Designing a minibinder against a thioesterase domain-containing protein

The target is a thioesterase domain-containing protein with this sequence: MNAEYPHWQTVPLRWKDNDVYGHVNNVVHYSVMDTVINTWLIERGRLDIETGEVIGLCVESQCKYHASVSFPGELEVGLRVGHLGRSSVRYEVGMYSKETVIAEGHFVHVFVDRESRRPVPVEGLLRSALEELRTGLG

The starting design is a minibinder of 90 residues: DDNEFETETLRYDPETNTALFVNETFDKADPDNFEKRITIDLDLDDAGKDKLKIKTKGGDEEEFESKDFDEELLEGVDEALKMAGIKLSR

The predicted pose of the binder on its target:
């Protein structure tokens, strides 16, 4: 793994991920990036997605597709935080197959109160987990 | 194919409950100028306000109202938004 990302997760491709042309379509790339981000938030940041009062609301995502990939195989997904604000986070994500870049993208979350949807500050374990992705210090 | 790349952008505005989907295709030899752009403006509370715009390089932009959308296209966009983690309330 290169040093550009402090966190890496391997995601296996599935047979159903191939489109009719025999390669992974764009919707699957978004799903993989979203999965890696939320895995970090839940496991490292202890975000309670089922009952917690704070949720991460995705307000922007972008993906640039460099190359095709198809089942069978694995994706190596790198995750970092490019910007951590009071209530907002910009994640930067890279997807690789056998060290070749497949796609790059970003997601922006605003953390809000589940009921009111008003922004709330990122604090506690969640903020510490996001700082690990920003600084690379764990 | 090998000479092109594609970008997709999704933006969600929670204050208006609207979303923007933009798909752009580029020639790798001219990466600052799109070859084709598809833009979909979504009102997540009122699908009747959805608009589709299609523009090709050198051409005029064509605009379509929601009643004129291909139903499979709309389902694909809704699925893409869901997979990207953008919350839908429709």
């Amino acid at each position: 793994m290169n040093a550009e990302y402090p966190h890496w997760q391997t995601v296996p491709l599935r047979w159903k991920d191939n489109d009719v042309y025999g390669h992974v379509n764009n919707v699957v790339h978004y799903s993989v990036m979203d999965t890696v981000i939320n895995t970090w938030l839940i496991e490292r940041g202890r975000l309670d997605i089922e009952t917690g009062e704070v949720i991460g609301l995705c307000v922007e995502s972008q993906c640039k597709y460099h190359a095709s990939v198809s089942f069978p195989g694995e994706l190596e997904v790198g995750l970092r935080v490019g910007h951590l604000g009071r209530s907002s986070v910009r994640y930067e994500v890279g997807m690789y197959s056998k060290e070749t870049v497949i796609a790059e993208g970003h997601f922006v979350h605003v953390f809000v109160d589940r009921e009111s949807r008003r922004p709330v500050p990122v604090e506690g374990l969640l903020r510490s987990a996001l700082e690990e992705l920003r600084t690379g210090l764990g | 194919d090998d000479n092109e790349f594609e970008t997709e952008t999704l933006r969600y505005d929670p204050e208006t409950n609207t979303a923007l989907f933009v798909n752009e295709t580029f020639d790798k030899a001219d990466p600052d100028n799109f070859e084709k752009r598809i833009t979909i403006d979504l009102d997540l509370d009122d699908a009747g306000k959805d608009k589709l715009k299609i523009k090709t390089k050198g051409g005029d932009e064509e605009e379509f109202e929601s009643k004129d959308f291909d139903e499979e296209l709309l389902e694909g966009v809704d699925e893409a938004l869901k997979m990207a983690g953008i919350k839908l309330s429709r």

Every structure and binding effect described here is a computational prediction, not a measurement.

Each variant is built on the template, meaning the best design so far, which at first is the starting design. Placed there, M83->V seems inconsequential for predicted binding. M83, in the binder's helix, rests against target S31, while the shorter, branched valine touches target Y30 and D34 as well. Touching more residues does not necessarily make a better interface, and the template keeps its methionine.

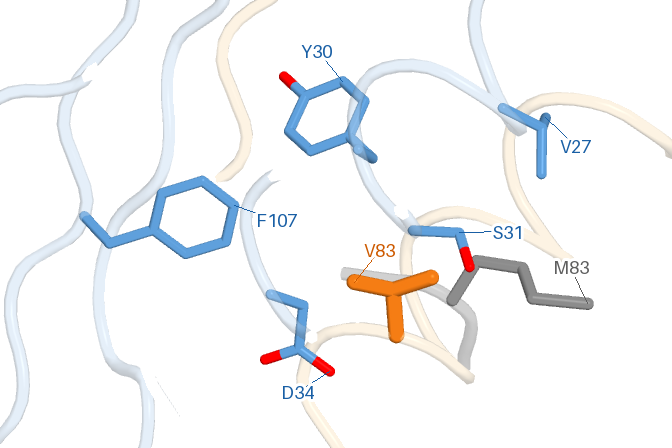
M83->V is shown with target V27, Y30, S31, D34 and F107, with the old side chain in gray, the new one in orange and the target residues in blue. Here and below, any dashes link polar atoms that lie close in one sampled model; the text follows the consensus of the predictions, so the two can differ.

With T7->I, K28->S and V77->A together, affinity for the target is expected to increase. T7 lies in the binder's first strand, which pairs with a target strand through backbone hydrogen bonds. Threonine leans on target K64, and isoleucine reaches target Q62 too. Isoleucine suits strands and may cover the nonpolar stems of these two long side chains. Binder loop residue 28 loses a glancing contact with target H66, helix residue 77 has no lasting target contact in either form, and the backbone of binder E8 loses a hydrogen bond to target Y30. I7 offers the most visible explanation, but its effect is not isolated. All three mutations enter the template.

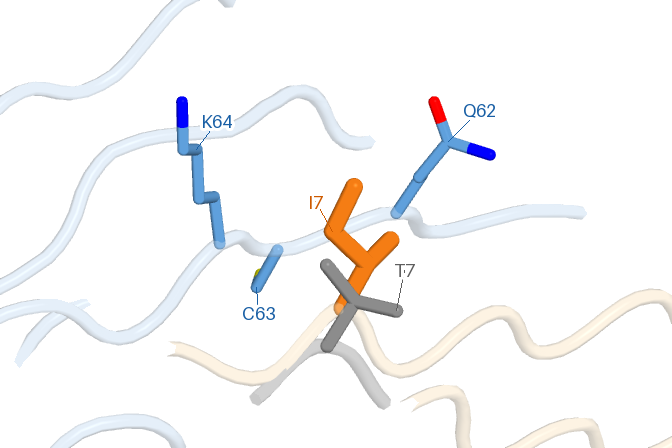
T7->I is shown with target Q62, C63 and K64.

The combination of E4->T, F5->A and E6->R likely disfavors complex formation, by a large predicted margin. All three sit in the first strand. T4 gives up a faint contact with target H66, and A5 loses the phenylalanine's packing against target K64, merely grazing target Y65. R6 preserves the hydrogen bond to target N26 and the backbone pairing with Y65, and also lies against that tyrosine. The lost aromatic ring and the reversed charge at position 6 are both plausible costs. The template is unchanged.

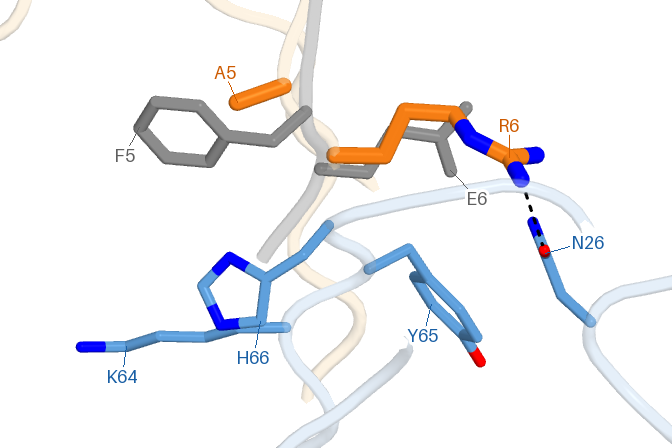
E6->R and F5->A are shown with target N26, K64, Y65 and H66.

The L10->Y, A84->V and K87->M substitutions enhance predicted affinity. In the binder's strand, Y10 keeps the backbone bond to target S61 and adds packing against target E60. In the helix, V84 loses the alanine's slight contacts with target Y30 and C58, whereas M87 settles against Y30, where lysine had no steady contact. A flexible, nonpolar methionine is a reasonable partner for an aromatic ring. Binder I86 now meets Y30 as well, and binder R90 forms a salt bridge with target D34. The credit cannot be divided among the three mutations, and all are carried forward.

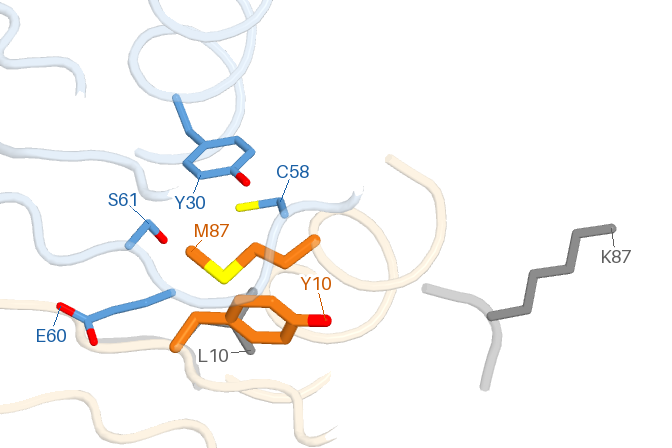
L10->Y and K87->M are shown with target Y30, C58, E60 and S61.

The binder is changed by F5->M, E6->A and E8->R, and what follows is impairment of predicted binding. M5 still lies against target K64, and the backbone bonds to target Y65 and C63 survive. However, both glutamates had hydrogen bonded to target N26, and neither replacement does. Binder M83 also loses contact with N26. This loosening around the asparagine may matter, as may the removal of two negative charges and the addition of a positive one. None of these mutations is kept.

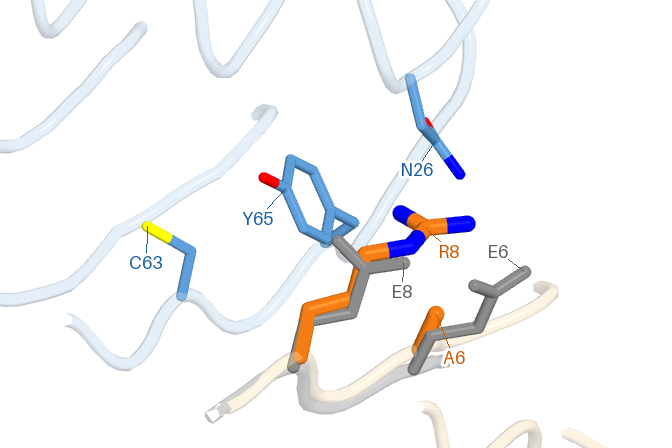
E8->R and E6->A are shown with target N26, C63 and Y65.

It seems that E6->V, placed alone in the template, makes little difference to computed binding. Valine maintains the backbone bond to target Y65 and packs against that residue, while the hydrogen bonds from binder positions 6 and 8 to target N26 both disappear. Either those bonds are worth little or the new nonpolar contact makes up for them. The template retains E6.

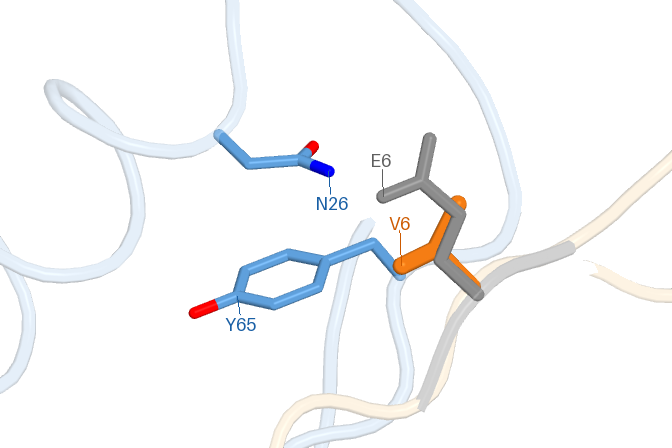
E6->V is shown with target N26 and Y65.

In the event of E6->K, E8->T and Y10->K, predicted affinity decreases sharply. The strand keeps its backbone pairing at all three positions but loses both hydrogen bonds to target N26. T8 instead hydrogen bonds to target Y30 and Y65, and K10 packs against Y30 rather than target E60, while binder I86 loses its hold on Y30. The new contacts evidently do not compensate, perhaps because the strand has become much more positive and a charged residue now sits beside a ring that had a nonpolar partner. The variant is set aside.

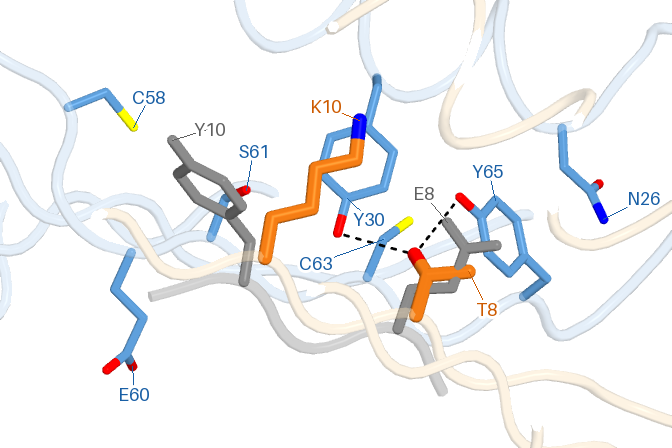
E8->T and Y10->K are shown with target N26, Y30, E60, S61, C63 and Y65.

Together, E8->R, R11->W and R90->E are predicted to disfavor complex formation strongly. In the template, binder E8 hydrogen bonds to target N26, strand residue R11 forms a salt bridge with target E60, and the terminal R90 forms another with target D34. The variant cannot be placed reliably on the target, so its contacts are unknown. Chemistry suggests that both salt bridges would be lost and that E90 could repel D34. The template stands.

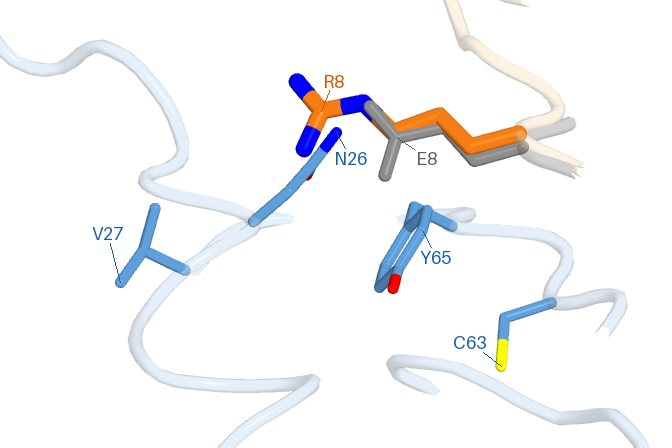
E8->R is shown with target N26, V27, C63 and Y65, with the variant laid onto the template's pose.

The R11->H, M83->R and R90->L substitutions reduce modelled affinity. H11 exchanges the salt bridge with target E60 for a hydrogen bond to the backbone of target V59. L90 gives up the bridge with target D34 and only brushes target I55 and G56. R83 preserves the methionine's packing against target N26, V27 and Y30 and adds a hydrogen bond to the N26 backbone. The cost may come from the lost ion pairs or from placing a charge beside a largely nonpolar patch. These mutations are dropped.

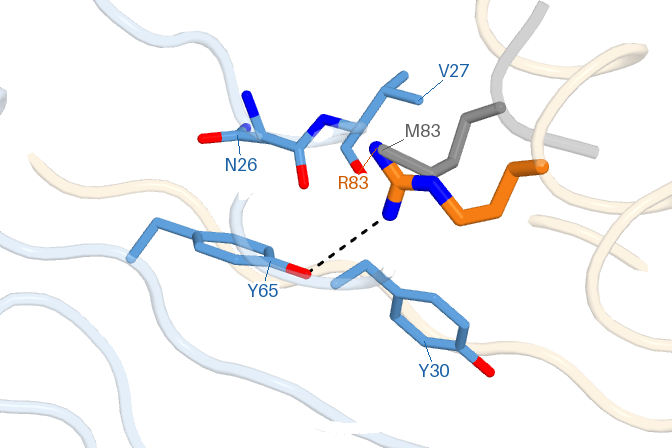
M83->R is shown with target N26, V27, Y30 and Y65.

The binder is changed by E4->Q, E6->F and R90->A, with no net effect on predicted binding. Position 4 still just grazes target H66. F6 behaves much as valine did, lying against target Y65 while both hydrogen bonds to target N26 vanish. A90 cannot form the salt bridge with target D34, which suggests that this bridge is dispensable, although a gain elsewhere could mask its loss. The template stays as it is.

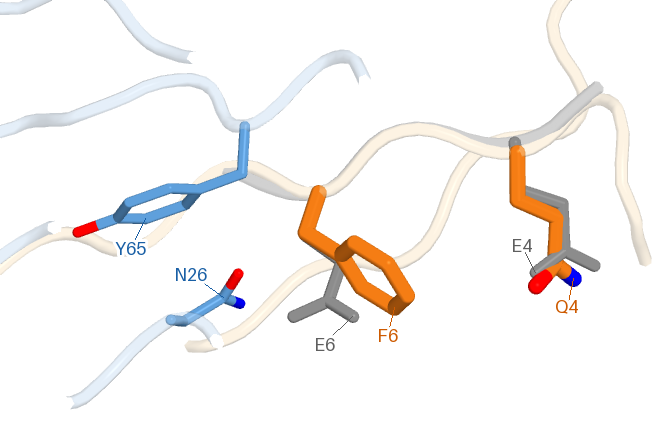
E6->F and E4->Q are shown with target N26 and Y65.

It seems that E6->K, E8->D and M83->Q, placed in the template, are unfavorable to predicted binding. K6 and D8 hold their backbone bonds, but neither hydrogen bonds to target N26. Aspartate has the charge of glutamate with one carbon less of reach, and it no longer packs against N26 either. In the helix, the polar Q83 touches only target V27, where methionine also covered N26 and Y30. Any of these changes could contribute, and none is retained.

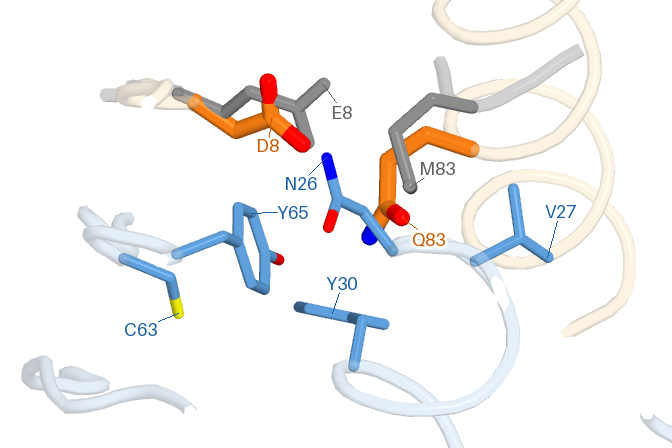
E8->D and M83->Q are shown with target N26, V27, Y30, C63 and Y65.

With E8->N, Y12->V and R90->Y, affinity is expected to fall steeply. N8 leaves target N26 and hydrogen bonds to target Y30 and Y65. Further along the strand, V12 keeps its backbone bond to target V59 but loses the larger tyrosine's packing against target L57. Y90 still touches target D34, trading the salt bridge for a hydrogen bond to the backbone of target S31. Binder M83 and I86 also lose contact with N26 and Y30, respectively. Lost packing in both strand and helix may outweigh the new polar bonds. The template is unchanged.

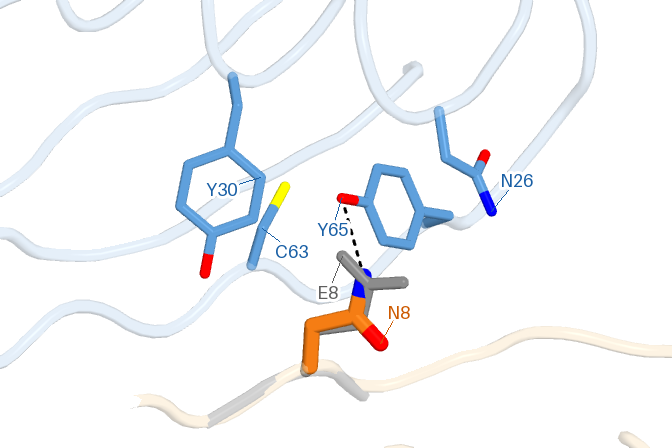
E8->N is shown with target N26, Y30, C63 and Y65.

On its own, E6->R likely disfavors formation of the modelled complex. Arginine makes the same hydrogen bond to target N26 and the same backbone bond to target Y65 as glutamate, so the contacts do not explain the result. Since uncharged valine is tolerated here, a reasonable inference is that gaining a positive charge matters more than losing a negative one. That would also fit the earlier variants carrying R6 or K6. The template keeps E6.

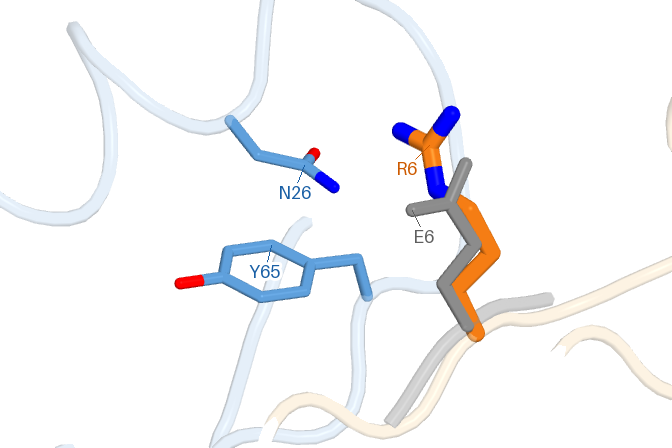
E6->R is shown with target N26 and Y65.

The E6->D, Y10->L and I86->L substitutions reduce predicted affinity. The shorter D6 loses the hydrogen bond to target N26, and the return to leucine at position 10 removes packing against target E60, though both keep their backbone bonds. In the helix, L86 touches target V27 and Y30 just as isoleucine did. Subtler differences in shape or strand preference may contribute, but the three effects cannot be separated. The variant is not carried forward.

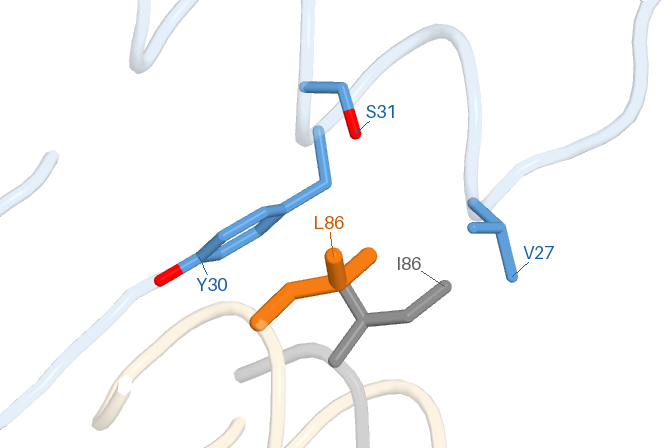
I86->L is shown with target V27, Y30 and S31.

The binder is changed by E8->Q, and computed binding shows no net effect. Glutamine, nearly the same size as glutamate, keeps the backbone bond to target C63 and the packing against target Y65 but loses the contacts with target N26. Neither those contacts nor the negative charge appears essential, which cautions against blaming earlier losses on them alone. E8 remains in the template.

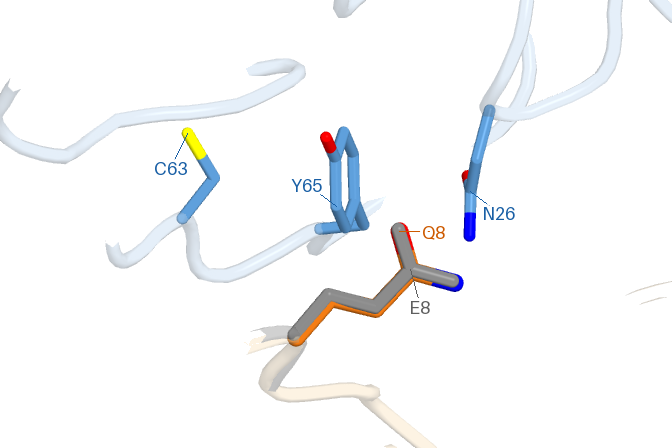
E8->Q is shown with target N26, C63 and Y65.

It seems that Y10->I, placed in the template, is favorable to predicted binding. The backbone bond to target S61 persists, while the side chain now packs against target Y30 instead of E60. Binder T9, E79 and M87 gain packing against target Q62, V27 and V59, respectively, and binder R90 loses its salt bridge with target D34. Isoleucine is nonpolar, unlike lysine, and branches next to the backbone, unlike leucine or tyrosine, so it may both support the strand and fit snugly against Y30. Here the gain belongs to a single mutation, and it is kept.

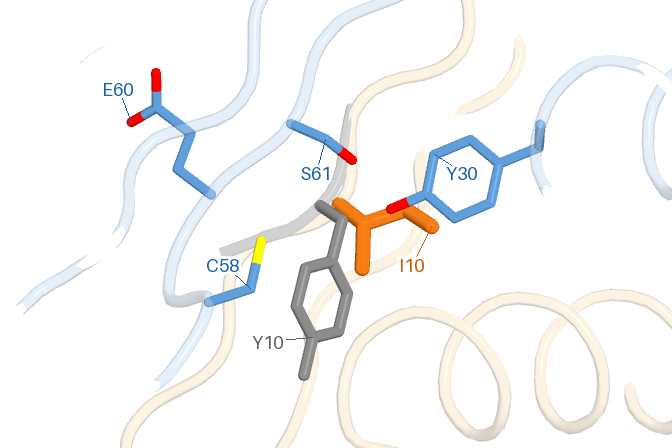
Y10->I is shown with target Y30, C58, E60 and S61.

This variant is the best design overall and is predicted to bind far better than the starting design. It carries T7->I, L10->I (by way of tyrosine), K28->S, V77->A, A84->V and K87->M.

Its sequence is: DDNEFEIETIRYDPETNTALFVNETFDSADPDNFEKRITIDLDLDDAGKDKLKIKTKGGDEEEFESKDFDEELLEGADEALKMVGIMLSR

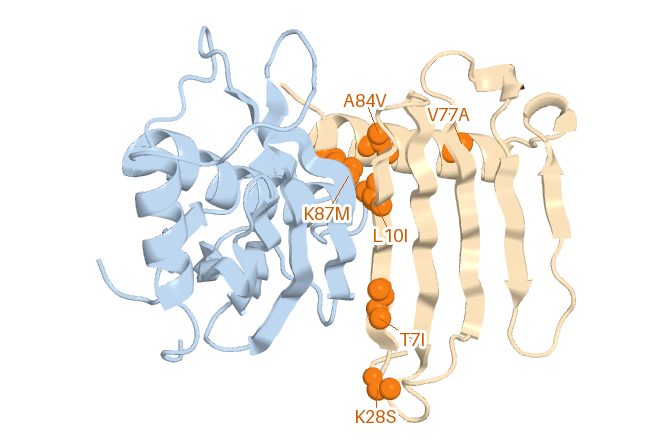
The final complex is shown with the target in pale blue, the binder in pale orange and the side chains that differ from the start as orange spheres.

The predictions favor a binder that pairs one strand with the target's strand and lays a helix against the region around target Y30. Binder positions 6, 8, 10 and 12 supply the backbone bonds to target Y65, C63, S61 and V59. The best-supported side chain choice is the branched, nonpolar I10 against target Y30. Support is less direct for F5 and I7 against target K64, R11 opposite the negative target E60, and the large Y12 against target L57, since these were changed only in combinations. The same caution applies to the nonpolar helix residues M83, I86 and M87, which gather around target Y30, although valine alone is tolerated at 83.

At binder position 6, the predictions accept glutamate or a nonpolar residue that can rest on target Y65, and at position 8, glutamate or glutamine. The hydrogen bonds to target N26 and the salt bridge to target D34 appear dispensable. The predictions most clearly disfavor arginine at position 6. More tentatively, they argue against other positive charges at 6, 8 or 10, shorter side chains at 8, polar residues at 83, removing R11, and trimming the aromatic residues at 5 and 12 to small ones.